The site on this target, NADH dehydrogenase [ubiquinone] 1 alpha subcomplex assembly factor 3 from Ceratocystidaceae, poses a mixed chemical problem. It combines nonpolar side chains, charged groups and the exposed backbone of a strand, so a binder must exclude water from some surfaces while replacing its hydrogen bonds at others. All structures and binding outcomes here come from computational prediction, not measurement.

Target sequence: MGSLDVLGNLPVPGSSVTTCTPRGFKLHNGKMTDNGDAIMMFSDHVVRWRPWEHKKMGGHMRILNDKGQLDLPEEVFGVFDVMWPRPDMIIFGSGPSIAPMSPAMRDVFVRLGIRVDVLDTRNAAAQYNLLATERGVEAIAAALFPMGWKDGVGAENA

Starting minibinder, 66 residues: QTIKEILKLWAKIFKKNLGKLEVINATEEEIKELIEIFEKIEDSPEQKELMKEMLKEIYGIDIEDF

Computed backbone of the complex, before any changes:
């Protein structure tokens, strides 16, 4: 066992996503969600994330603004206000289709010093797995909506 | 200590009511360590009660009252 396999020798984080389903996610450790909840990952934690329940979300399941941009209020990212150290980067999964991020939401992460990338959720999960493995779970965060997400409806019945 | 700093982070999140963030990937070892640290913490009764609520909400750990 002396050969170097750069990709094969890195331990897989417990927060790695093995499967993206219409209603949720299956993790490397076998745990899963299946109820339409989004998930957020930071510091190797995976948490259920329901930003639509925040009072600033107006009581609906919309994550896109009228221009089709991902546009969530800063309050649903409050964990990053209290974290130290903060991740270098957060990867967003916008559901089955990629959406650009609104300027207002992008400004939140500029203020926090966190770089942002947005992908469809399947590609976002794959990118998270790669980057968290290579750079460490302290450096990379993610926030993923399920692949069955339909804006205004959610993913609970997908 | 990593677990102790994790508890401080979650206490801040819980105290500031930053939404319900239920951890879904905690291992049995991490749960044991959290309980062990809770039992050793020399805090006021008010702080211990807050930590009990936090452990129940975030990790699903039910610490029995006596």
């Amino acid at each position: 066992m002396g050969s170097l396999d750069v990709l094969g020798n890195l331990p897989v984080p417990g927060s790695s996503v093995t499967t993206c389903t219409p209603r949720g996610f299956k993790l490397h450790n076998g745990k899963m969600t299946d109820n339409g909840d989004a998930i957020m990952m930071f510091s190797d934690h995976v948490v259920r994330w329901r930003p639509w329940e925040h009072k600033k979300m107006g009581g609906h399941m919309r994550i896109l603004n009228d221009k089709g941009q991902l546009d969530l209020p800063e309050e649903v990212f409050g964990v990053f206000d209290v974290m130290w150290p903060r991740p270098d980067m957060i990867i967003f999964g916008s559901g089955p289709s990629i959406a650009p991020m609104s300027p207002a939401m992008r400004d939140v992460f500029v203020r926090l010093g966190i770089r942002v990338d947005v992908l469809d959720t399947r590609n976002a999960a794959a990118q998270y797995n790669l980057l968290a493995t290579e750079r460490g779970v302290e450096a990379i965060a993610a926030a993923l909506f399920p692949m069955g997400w339909k804006d205004g409806v959610g993913a609970e019945n997908a | 200590q990593t677990i102790k700093e994790i508890l401080k982070l979650w206490a801040k999140i819980f105290k500031k009511n930053l939404g319900k963030l239920e951890v879904i990937n905690a291992t049995e070892e991490e749960i044991k360590e959290l309980i062990e640290i809770f039992e050793k913490i020399e805090d006021s009764p008010e702080q211990k009660e807050l930590m009990k609520e936090m452990l129940k909400e975030i990790y699903g750990i039910d610490i029995e009252d006596f």

The binder meets the site with its first helix and the following loop. Each mutation is made in the binder and judged against the best design so far.

## Step 1: I13->T and E22->L

I13 rests against target V79, while E22 forms a salt bridge and a backbone hydrogen bond with target R48. The pair is predicted to be strongly unfavorable for binding. No reliable complex emerges. Threonine offers less nonpolar surface and leucine has no charge, so either could be responsible.

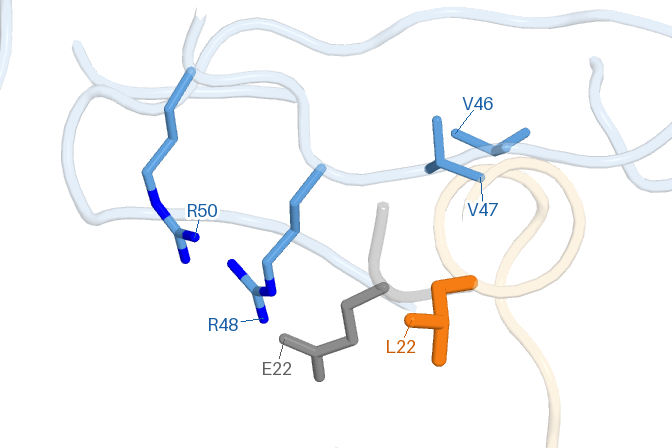
E22->L overlaid on the earlier pose near target V46, V47, R48 and R50, with the old side chain gray, the new one orange and target residues blue. The close-ups each come from a single predicted structure, whose polar contacts are dashed; only those that persist from model to model count as bonds in the text.

## Step 2: K20->A and V23->F

In the binder's loop, K20 grazes target R48, and V23 brushes V46 and V47. I'd call this pair a clear loser for predicted binding. The binder's placement becomes uncertain, which such light contacts do little to explain.

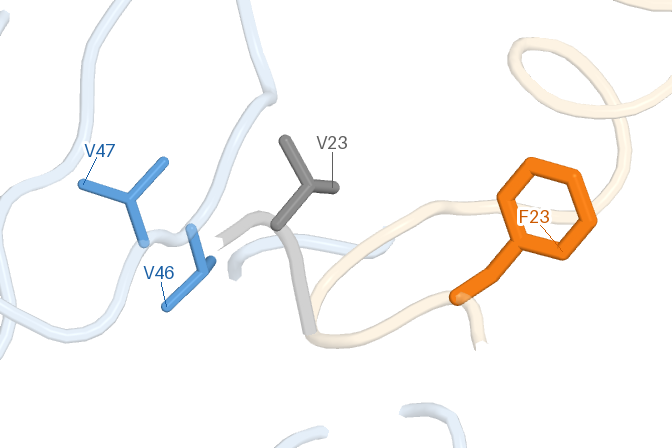
V23->F overlaid on the earlier pose beside target V46 and V47.

## Step 3: E22->D

This mutation shortens the partner of target R48 by one methylene while keeping its charge. Our calculations indicate that it disfavors complex formation. No dependable pose is found. Charge alone seems insufficient: glutamate's reach, or its backbone preferences, probably matter too.

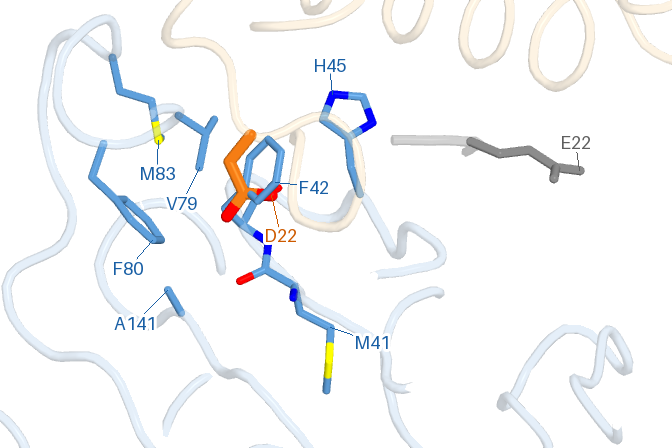
E22->D overlaid on the earlier pose, with target residues including F42, H45, V79 and M83.

## Step 4: I13->P and V23->I

I13 covers target V79 from the first helix, and V23 lies lightly against V46 and V47. Together the mutations are predicted to be very unfavorable for binding. The model cannot dock the variant convincingly. Proline lacks the amide hydrogen a helix needs, making it the likelier cause, though neither mutation is tested alone.

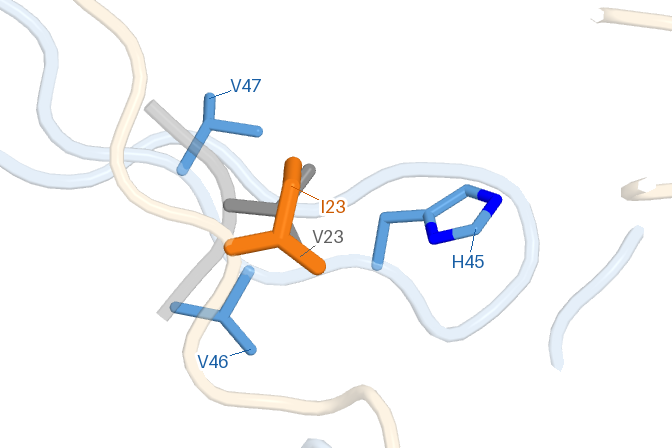
V23->I overlaid on the earlier pose near target H45, V46 and V47.

## Step 5: L18->D and G19->M

L18 touches target G78 and V82, while G19 has no lasting contact. I'd call the pair a winner for predicted binding, and both mutations carry forward. D18 now hydrogen-bonds to target H54, and M19 lies against R50, P51, H54 and V76. Methionine's flexible, nonpolar chain plausibly covers surface that glycine leaves bare, but the credit cannot be divided.

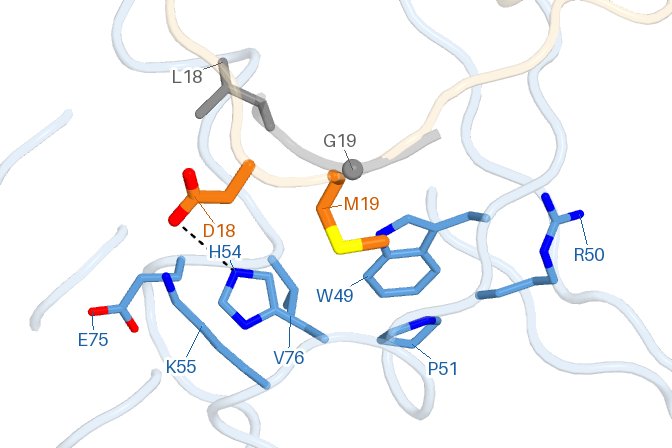
G19->M and L18->D among target R50, P51, H54 and V76.

## Step 6: I13->P and E22->M

I13 now contacts target F42 as well as V79, and E22 still pairs with R48. Our calculations indicate that these mutations strongly disfavor complex formation. The complex is poorly defined, perhaps because of a distorted helix, a missing salt bridge or both.

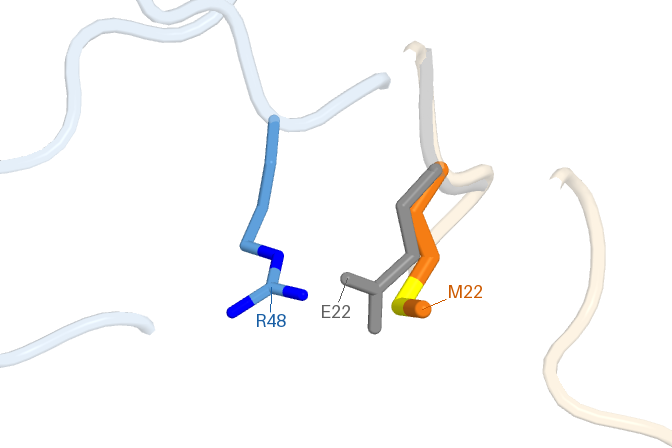
E22->M beside target R48.

## Step 7: D18->N and N25->H

D18 hydrogen-bonds to target H54. N25 bonds to the backbone of target D44 and V46 and nestles against H45 and V46. The combination is predicted to be highly unfavorable for binding. No trustworthy pose results. A histidine ring may be unable to reproduce the small amide's bonding geometry, although D18 also loses its charge.

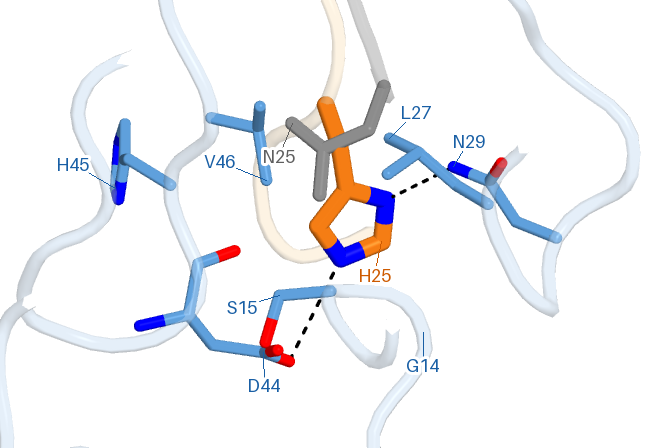
N25->H near target N29, D44, H45 and V46.

## Step 8: K20->R and I24->A

K20 only skims target R48, whereas I24 fits against L27, V46 and R48 and shares a backbone hydrogen bond with V46. I'd call this pair a heavy loser in the predictions. The binder finds no settled position. Alanine probably leaves nonpolar surface uncovered, with the arginine's contribution unknown.

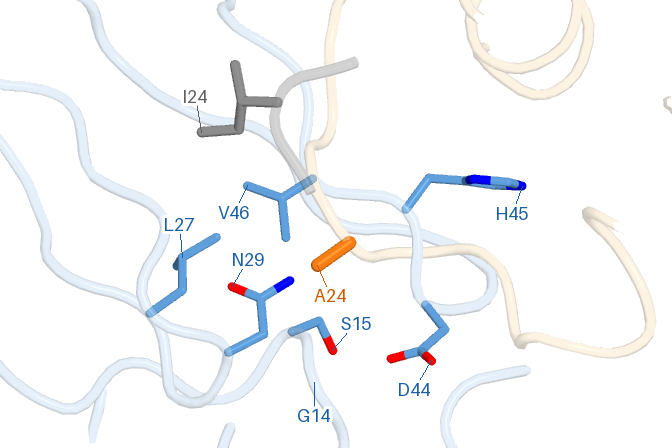
I24->A overlaid on the earlier pose near target L27, H45 and V46.

## Step 9: I24->M and Y59->Q

I24 adjoins target L27, V46 and R48, while Y59, in the binder's third helix, has no persistent target contact. Our calculations indicate that the pair greatly disfavors complex formation. Again the pose is unresolved. Neither methionine nor alanine has isoleucine's branched shape, which may matter here, but replacing Y59 could also disturb the binder's fold.

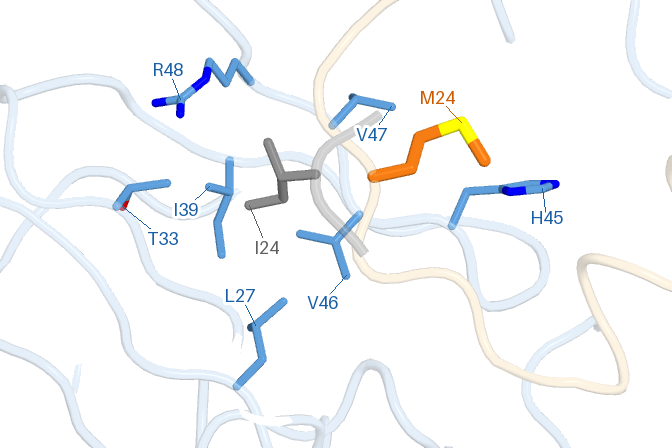
I24->M overlaid on the earlier pose near target L27, I39, V46 and R48.

## Step 10: Q1->M and I37->V

Q1 brushes target S43 and E138, and I37, in the second helix, makes no regular contact. The pair is predicted to be favorable for binding, and both mutations are kept. M1 just reaches E138, V37 stays off the interface, and binder I13 gains contact with target V82. These small shifts do not clearly explain the improvement.

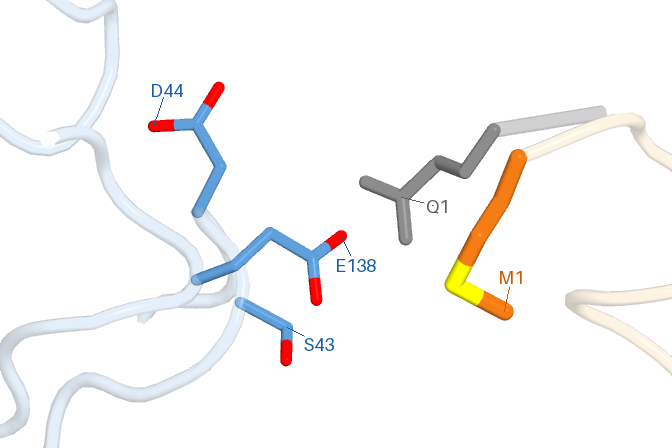
Q1->M near target S43, D44 and E138.

## Step 11: N17->E and E22->N

N17 sits against target G78, and E22 holds the salt bridge to R48. I'd call these mutations a decided loser for modelled binding. No credible arrangement appears. Asparagine is both shorter than glutamate and neutral, which fits the earlier results at position 22, though E17 may contribute.

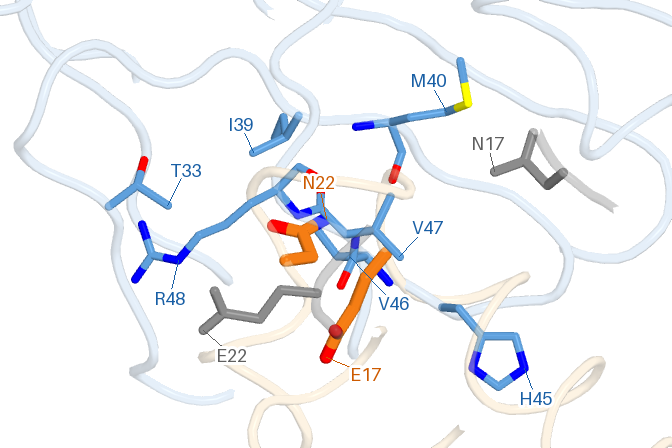
E22->N and N17->E overlaid on the earlier pose, with target H45, V46, V47 and R48.

## Step 12: K12->Q

K12 leans on target V82 from the first helix. Our calculations indicate that the mutation disfavors complex formation. Q12 still touches V82, but binder N25 loses a backbone hydrogen bond to target N29. Lysine's charge may suit a region that includes target D81, though the local contacts show no clear cause.

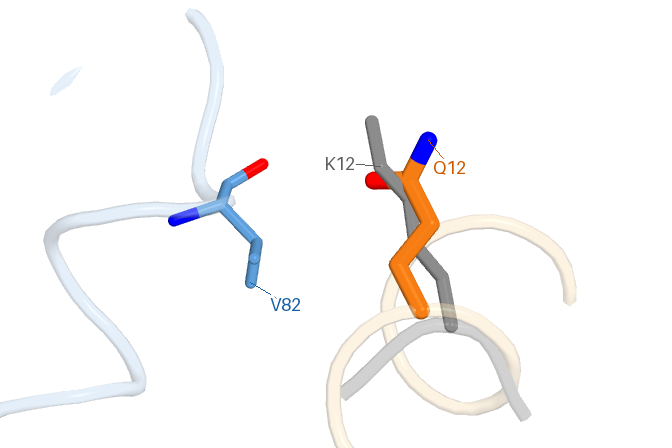
K12->Q beside target V82.

## Step 13: L21->N and A26->I

L21 covers target V47, and A26 makes glancing contact with K31. The pair is predicted to be markedly unfavorable for binding. The model gives no firm placement. A polar amide is probably a poor partner for valine, and the bulkier I26 could also crowd the loop.

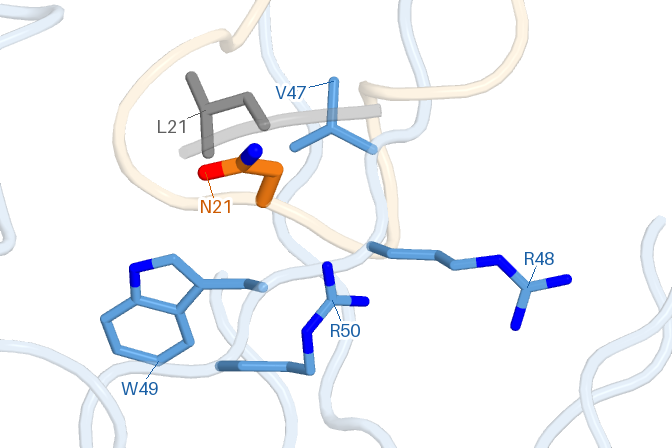
L21->N overlaid on the earlier pose near target V47, R48, W49 and R50.

## Step 14: M19->I and V23->P

M19 spans target R50, P51, H54 and V76, while V23 lightly meets V46 and V47. I'd call the pair a major loser for predicted binding. The docking is uncertain. Isoleucine lacks methionine's reach, and proline may bend the backbone between binder E22 and I24, which both hydrogen-bond to the target strand.

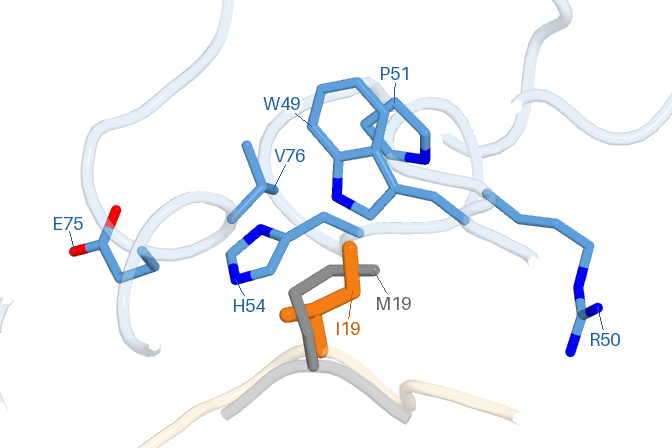
M19->I among target R50, P51, H54 and V76.

## Step 15: I6->L and V23->W

I6 now only grazes target H45, and V23 remains at the edge of V46 and V47. Our calculations indicate that the pair strongly disfavors complex formation. Both L6 and W23 press against H45, while binder W10 loses its packing there. Binder M1 gains a backbone hydrogen bond to target E138, and L9 gains contact with V82. Competition for space around H45 may outweigh these additions.

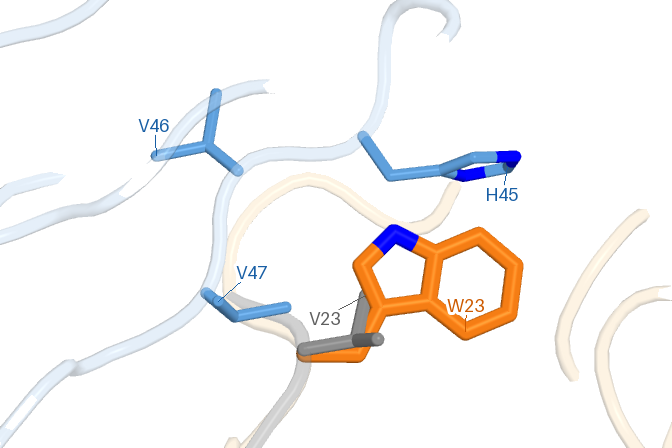
V23->W near target H45, V46 and V47.

## Step 16: W10->F

W10 lies against target F42, H45 and V47 and hydrogen-bonds to H45. The mutation is predicted to be favorable for binding, and it is kept. F10 retains F42 and H45 but gives up V47 and the hydrogen bond. Binder I13 trades target V82 for F42, and K16 gains G78 and D81. The smaller ring may let the helix settle more closely.

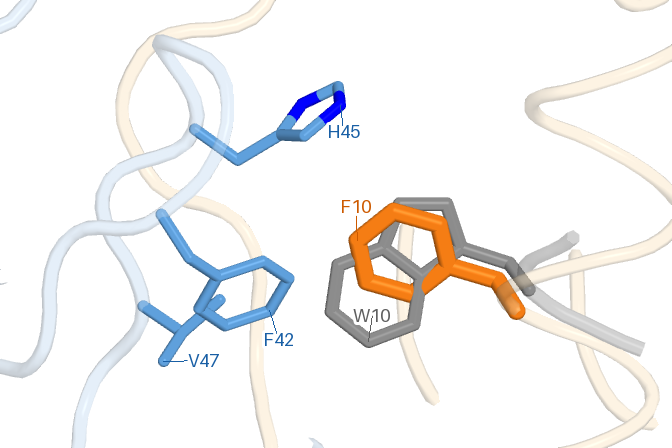
W10->F beside target F42, H45 and V47.

## What the target asks of a binder

The best design overall carries Q1->M, W10->F, L18->D, G19->M and I37->V. Its predicted binding is far better than that of the start, and its interface is modelled with confidence.

Final sequence: MTIKEILKLFAKIFKKNDMKLEVINATEEEIKELIEVFEKIEDSPEQKELMKEMLKEIYGIDIEDF

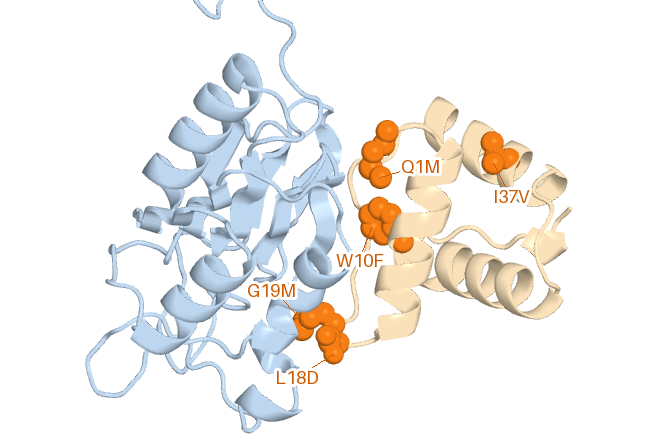
The final complex, with the target pale blue, the binder pale orange and side chains that differ from the start as orange spheres.

Along the binder's first helix, the predictions favor nonpolar contacts: I6 on target H45, L9 on M83, I13 on F42 and V79, and phenylalanine rather than tryptophan at position 10. Lysine is preferred to glutamine at 12, and K16 forms a salt bridge with target D81.

In the loop, they favor flexible M19 against target R50, P51, H54 and V76, nonpolar L21 on V47, and full-length glutamate at 22 for R48. Branched I24 and the amide of N25 complete the pairing with the target strand around V46. D18 is less secure, since it ends up near the like charge of target D81.

The predictions argue against shortening or neutralizing E22, introducing proline at 13 or 23, and crowding target H45. Every variant that replaces V23 fares much worse, despite that residue's light contacts. Only the preferences at positions 10, 12 and 22 rest on single mutations, so the others remain more tentative.